# Changing a minibinder against a nucleotidyltransferase, step by step

The target is a nucleotidyltransferase from Pseudomonadota.

Target sequence: MERLTRRLALARQALETLLELTILKAPNRIERDAAIQRFEYTVEACWKAAQAVLDTRFGVVVASPKPVVRACAQNGLLTEADGHAAMAMIDDHNLTSHTYNENLAAAIHGRLATHAGLMERWLEALENSAKVE

Starting binder: MSKEKKELLKELDKDYSDFQKNMHKLKSLIKKYDASEEVEDAYMKARINEFEAYFKLREEILKLE

Modelled complex:
Amino acid sequence: MERLTRRLALARQALETLLELTILKAPNRIERDAAIQRFEYTVEACWKAAQAVLDTRFGVVVASPKPVVRACAQNGLLTEADGHAAMAMIDDHNLTSHTYNENLAAAIHGRLATHAGLMERWLEALENSAKVE
Amino acid sequence: MSKEKKELLKELDKDYSDFQKNMHKLKSLIKKYDASEEVEDAYMKARINEFEAYFKLREEILKLE
């Protein structure tokens, strides 16, 4: 329970930092690069929070991002469509180590608003599942 | 952008890049020594906070002149 609360709070904090930059209409290169870095740690925080929810609430133990996404879709924490979108998001997360490539950085940045919306829906589902209602 | 401002940004960006390499090494050590989940989560929080401090400092430097 303490792990779950801690991870959900960290994921929410991370997502808030990302949203500050994804709403910008004409970000400069510094803001673009910052948004990519915020995306990188937000995805990690989200799947770690999901891991804790799956373990605590569903008795499901998974140890890496794509198995976590799959288990979330199987247990209703993501829709089927959002599960597919999250798999693509994990691919972009893995590519963030290569954003010294300008074309790749621009492509990832162009998808960040979509990814942030996905993570908002995912994190909301995770937070609701963590509540004892 | 002044030469001094460009040099300061260059040094800051290099310092942060070195920090990222050290944090990656630390992540490997945390996993190697099977540190607690509390340590892993503190590591994640430290990554976020350090990046945000770097970005804020960089923004303030950009306001110079």

All structures and outcomes below are unverified predictions from a structural model, not measurements.

## Step 1: Y43W/F51Q

Both changes fell in the binder's second helix. Y43 had no lasting contact, while F51 lay against the target's A34, Q37, R38 and Y41. Upon Y43W/F51Q, the complex was predicted to form far more readily, and this variant became the parent, the design on which further changes were made.

W43 grazed the target's E44. Q51 stayed against the target's R38 and Y41 and hydrogen-bonded to R38. An amide may suit this partly polar patch better than a phenyl ring, although either change could have contributed.

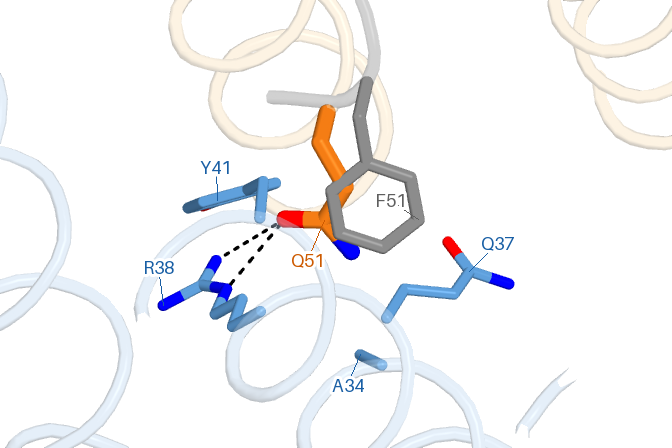
F51Q beside target A34, Q37, R38 and Y41, with the old side chain gray, the new one orange and target residues blue. Only one of the repeated predictions is pictured each time, with dashes for its possible hydrogen bonds; the text counts only contacts that most of the models share.

## Step 2: K27Y/I48N

K27, in the binder's first helix, formed a salt bridge with target E44, and I48, in the second, rested against target Q13, A14 and Y41. Predicted binding after K27Y/I48N was reduced, so the parent stayed.

The binder shifted, bringing Y27 against target Y41 and N48 against target T17. Asparagine probably filled the isoleucine's hydrophobic site poorly, though the lost salt bridge may also have mattered.

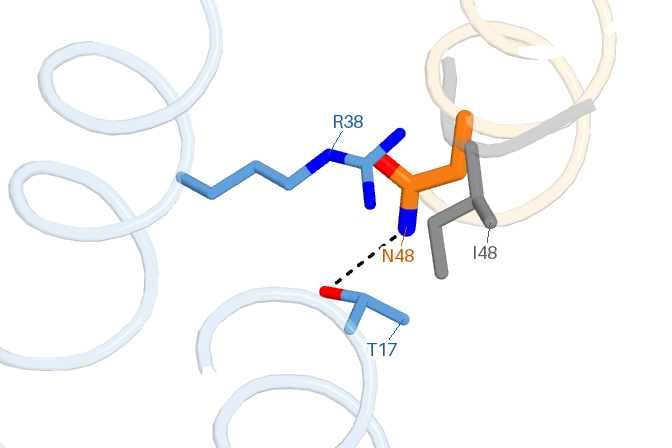
I48N near target T17 and R38, with the old binder overlaid on the new pose.

## Step 3: N49D/Y54W

The binder's N49 hydrogen-bonded to target Q13, while Y54, further along the second helix, had no stable partner. The N49D/Y54W variant was predicted to bind more tightly than the parent and replaced it.

D49 kept the hydrogen bond, and W54 reached target I30. The binder's Q51 also gained hydrogen bonds to target Q37 and the backbone of A34. The larger ring plausibly helped by covering a hydrophobic side chain.

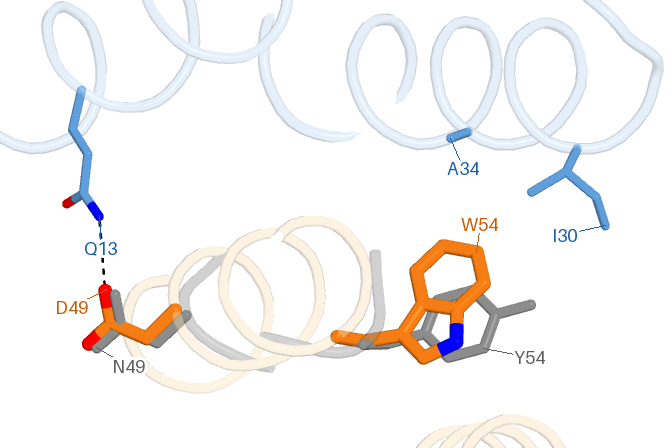
Y54W and N49D with target Q13, I30 and A34.

## Step 4: E40Q/W54I

The binder's E40 paired with target K48, and W54 leaned on target I30. With E40Q/W54I in place, modelled binding was weaker than for the parent, and both changes were dropped.

Q40 only brushed K48, and I54 made no lasting contact. Glutamine lacks the charge for a salt bridge and isoleucine lacks tryptophan's reach, so either could explain the decline.

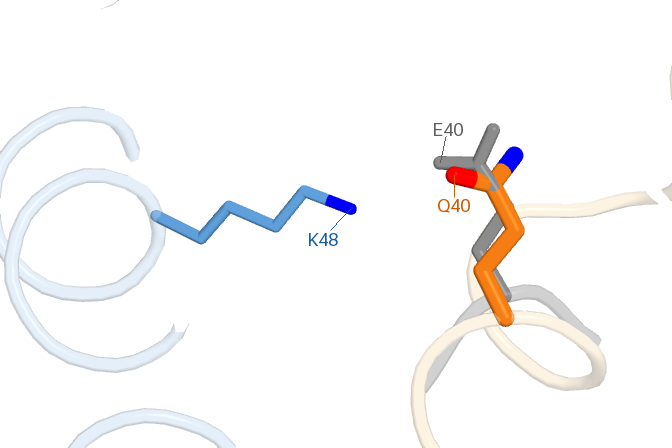
E40Q beside target K48.

## Step 5: E37K/I48R

The binder's E37 formed salt bridges with target R3 and R7, and I48 sat against target Q13, A14 and Y41. What E37K/I48R did, in the prediction, was sharply reduce binding. The parent was retained.

The variant could not be placed reliably on the target, so its contacts are unknown. A lysine facing arginines and a charge in a hydrophobic site would both be expected to hurt.

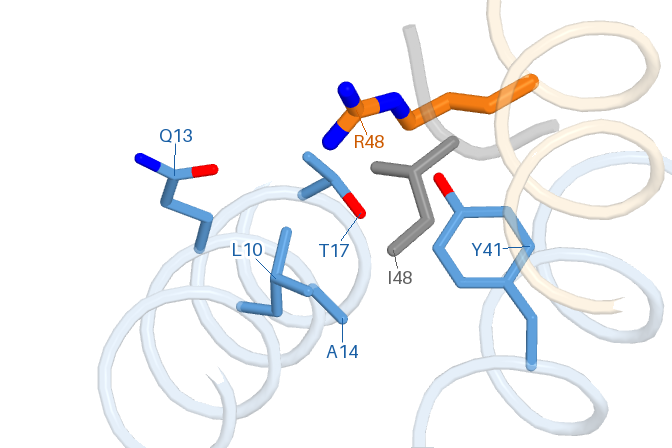
I48R with target L10, Q13, A14, T17 and Y41.

## Step 6: Q20K/E52Q/E59Q

Q20, in the binder's first helix, skimmed target Q37. In the second, E52 lay against target T17, close to the like-charged target E20, and E59 had no regular partner. The binder with Q20K/E52Q/E59Q was predicted to outbind the parent and took its place.

Q52 kept the T17 contact and hydrogen-bonded to target Q13, while K20 and Q59 only grazed target Q37 and E31, respectively. The binder's E40 gained a salt bridge to target R7, though its K27 and R47 lost theirs to target E44 and E40, respectively. Relieving the repulsion at position 52 is a plausible reason for the gain, but that change was not tested alone.

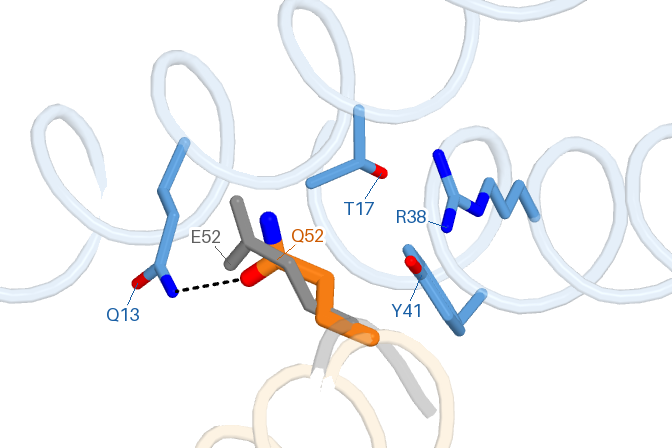
E52Q among target Q13, T17, R38 and Y41.

## Step 7: Y16Q/D41Q/K45I

Y16, in the binder's first helix, lightly touched target Q37. The binder's D41 formed salt bridges with target R6 and R7 and, like K45, contacted target L10. Upon Y16Q/D41Q/K45I, the complex was predicted to form less readily, and the parent stood.

Q16 hydrogen-bonded to target Q37, but Q41 merely rested against R7 and I45 hardly reached L10. The binder's hydrogen bonds to target Q13 also disappeared. Losing the acid between the arginines was a likely cost.

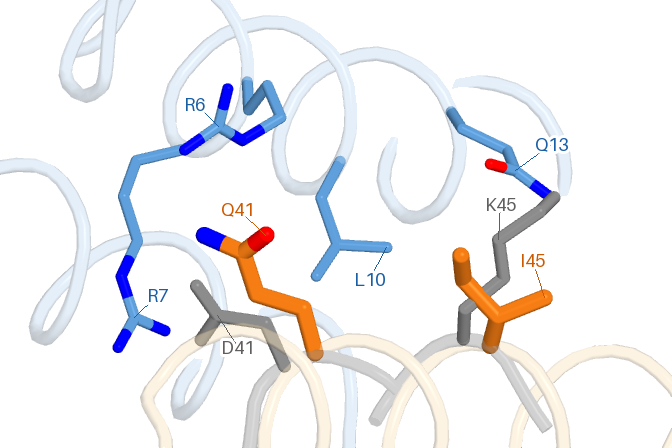
D41Q and K45I with target R6, R7, L10 and Q13.

## Step 8: E37Q/F55D

The binder's E37 paired with target R3 and R7, while F55, toward the helix's far end, covered target L21, E31 and A34. Computed binding after E37Q/F55D was greatly reduced, and neither change was kept.

The binder's Q37 touched R3 without a salt bridge. D55 on the binder paired with target R38 but left L21 and E31. The new salt bridge apparently could not repay the lost charge pairing and aromatic packing.

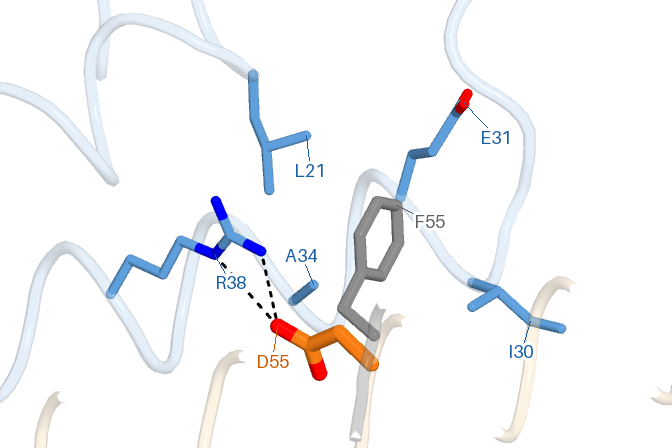
F55D with target L21, I30, E31, A34 and R38.

## Step 9: Y16H/M44A

The binder's Y16 grazed target Q37, and M44, in the second helix, nestled against target L10, E44 and A45. The Y16H/M44A variant was predicted to bind about as tightly as the parent, which remained in place.

H16 hydrogen-bonded to Q37, while A44 had no lasting contact. Either the methionine contributed little, or gains elsewhere offset its removal.

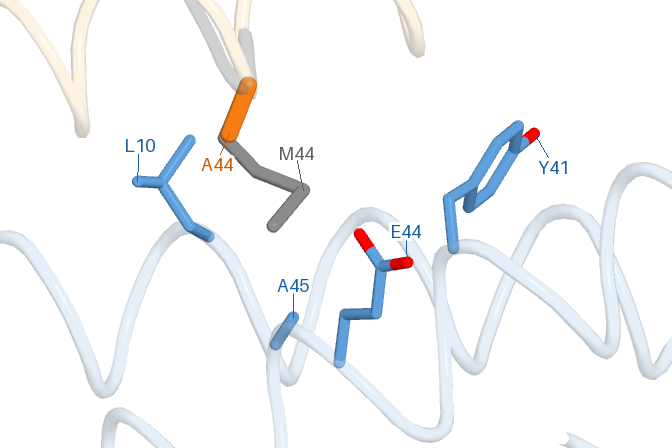
M44A with target L10, Y41, E44 and A45.

## Step 10: K20E/R47H

The binder's K20 brushed target Q37, and R47, in the second helix, formed a salt bridge with target E44. With K20E/R47H in place, predicted binding was weaker, so the parent was kept.

The binder's E20 settled against Q37, and H47 against target Y41. Histidine is shorter than arginine and mostly neutral, so losing its reach and charge may have been costly. The added acid could share the blame.

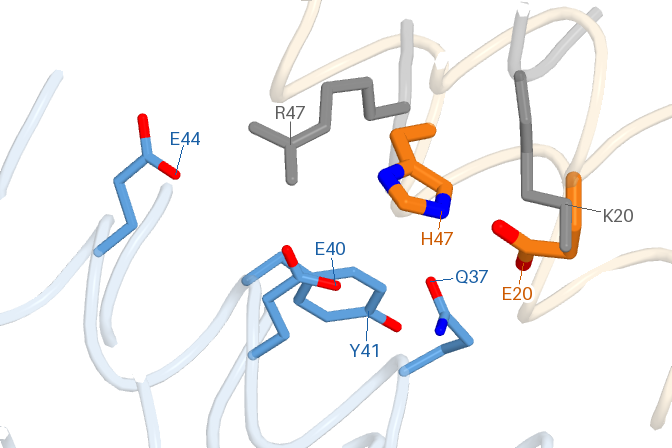
R47H and K20E with target Q37, E40, Y41 and E44.

## Step 11: Y16K/E38V

Both binder residues were peripheral, with Y16 skimming target Q37 and E38, in the second helix, skimming target R6. The predicted effect of Y16K/E38V was to reduce binding, and the changes were discarded.

K16 hydrogen-bonded to Q37, and V38 still grazed R6. These contacts do not explain the decline, although valine favors helices less than glutamate does.

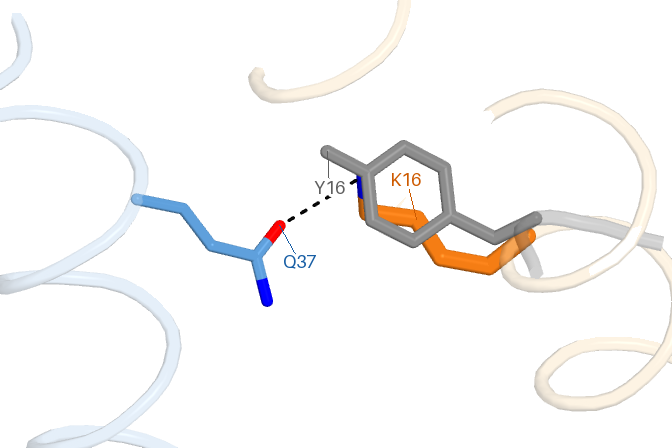
Y16K beside target Q37.

## Step 12: D41I/R47H

The binder's D41 bridged target R6 and R7 and touched L10, while its R47 paired with target E44. The binder with D41I/R47H was predicted to underperform the parent by a wide margin and was set aside.

I41 contacted only R7, and H47 scarcely met target Y41. R47H had also been part of the milder loss in step 10, which suggests, without isolating it, that a hydrophobic residue facing the arginines added considerable harm.

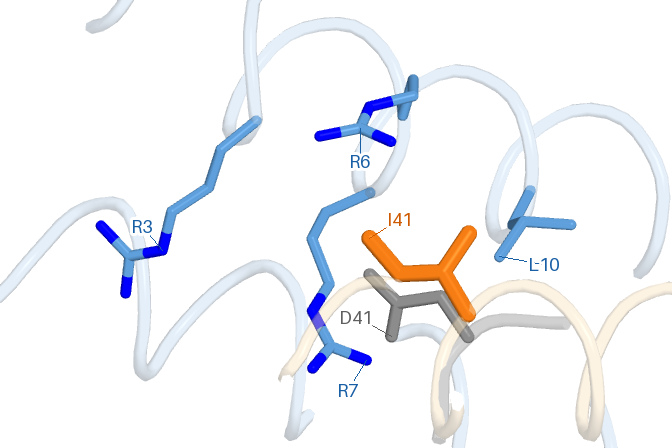
D41I with target R3, R6, R7 and L10.

## Step 13: E38L/E40K/R47M

The binder's E38 grazed target R6, its E40 paired with target R7 and K48, and its R47 paired with target E44. Upon E38L/E40K/R47M, the modelled complex formed less readily, leaving the parent unchanged.

L38 lay against R6, K40 found no stable partner, and M47 only brushed target Y41. A little extra packing seemingly did not replace the salt bridges.

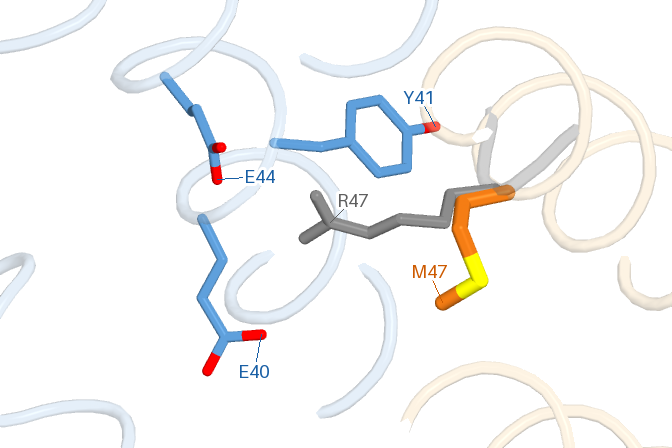
R47M with target E40, Y41 and E44.

## Step 14: E40H/I48M

The binder's E40 bridged target R7 and K48, and I48 contacted target Q13, A14 and Y41. Binding after E40H/I48M was predicted to be reduced, and the variant was not carried forward.

H40 hydrogen-bonded to target E44 and touched K48, but formed no salt bridge. M48 kept the isoleucine's partners, though the binder's D49 and Q52 lost their hydrogen bonds to Q13. The missing charge or a subtly altered fit could be responsible.

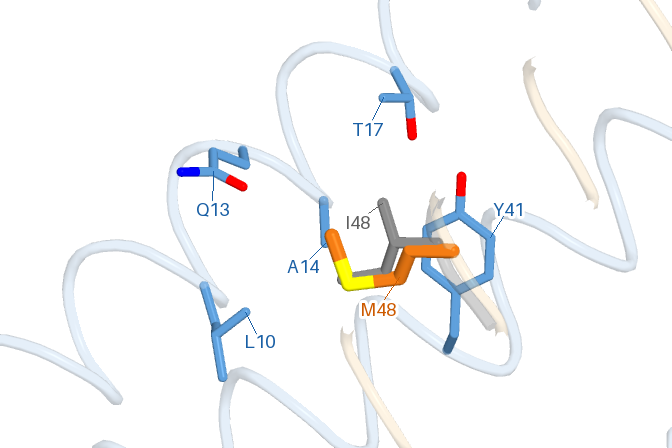
I48M with target L10, Q13, A14, T17 and Y41.

## Step 15: E40A/D49L

The binder's E40 paired with target R7 and K48, while D49 hydrogen-bonded to target Q13. The E40A/D49L variant was predicted to bind less tightly than the parent, which stayed.

A40 made no lasting contact, L49 only skimmed Q13, and the binder's Q52 also lost its bond to Q13. Both sites probably prefer polar partners, and neither new side chain could provide one.

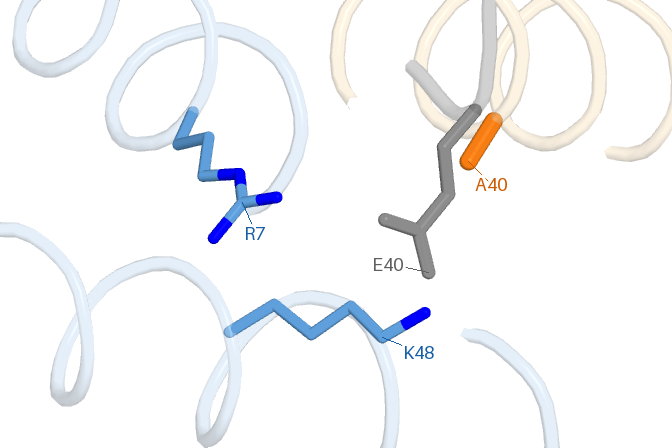
E40A with target R7 and K48.

## Step 16: E37R/D41V

The binder's E37 and D41 together formed salt bridges with target R3, R6 and R7. With E37R/D41V in place, predicted binding was far weaker, and both changes were rejected.

R37 paired with target D55 but sat close to the like-charged R3, while V41 only rested against R7. The arginine cluster had lost acidic partners and gained a positive neighbor, which probably outweighed the new pairing.

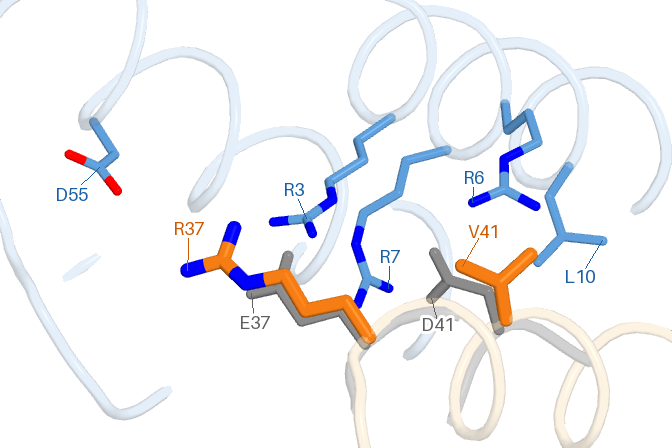
E37R and D41V with target R3, R6, R7, L10 and D55.

## The final design

The best design was the parent from step 6, combining Y43W/F51Q, N49D/Y54W and Q20K/E52Q/E59Q. It was predicted to bind far better than the start, with a confidently modelled interface.

Final binder: MSKEKKELLKELDKDYSDFKKNMHKLKSLIKKYDASEEVEDAWMKARIDEQQAWFKLRQEILKLE

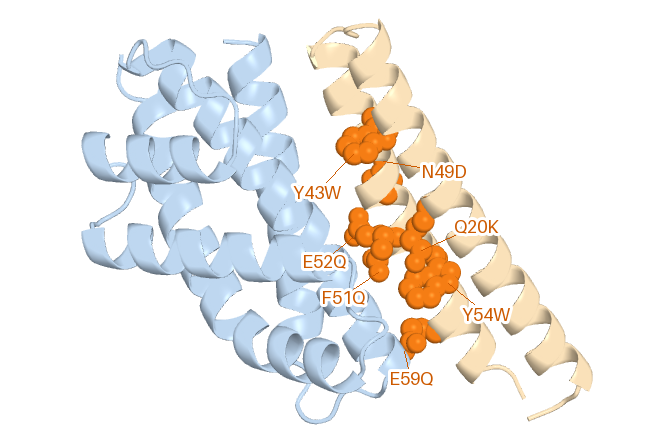
The final complex, with the target pale blue, the binder pale orange and side chains that differ from the start as orange spheres.

## What this target wants

The predictions favor a binder whose second helix carries the interface, with acids at positions 37, 40 and 41 facing the target's R3, R6, R7 and K48. Every variant that replaced one of these acids fared worse, as did every variant that removed the binder's R47, the partner of target E44. Changes always came in groups, so these preferences remain inferences.

Further along, the predictions favor isoleucine at binder position 48 against target A14 and Y41, tryptophan at 54 over target I30, and phenylalanine at 55 over target L21 and A34. Between these they favor hydrogen-bonding side chains: the binder's Q51 for target Q37 and R38, and its D49 and Q52 for target Q13. The binder's M44 may be replaceable, and a hydrogen bond from position 16 never accompanied a gain.

The predictions argue against neutral or positive residues facing the arginine cluster, against polar or charged replacements at binder positions 48 and 55, and against an acid at position 52, close to the target's E20.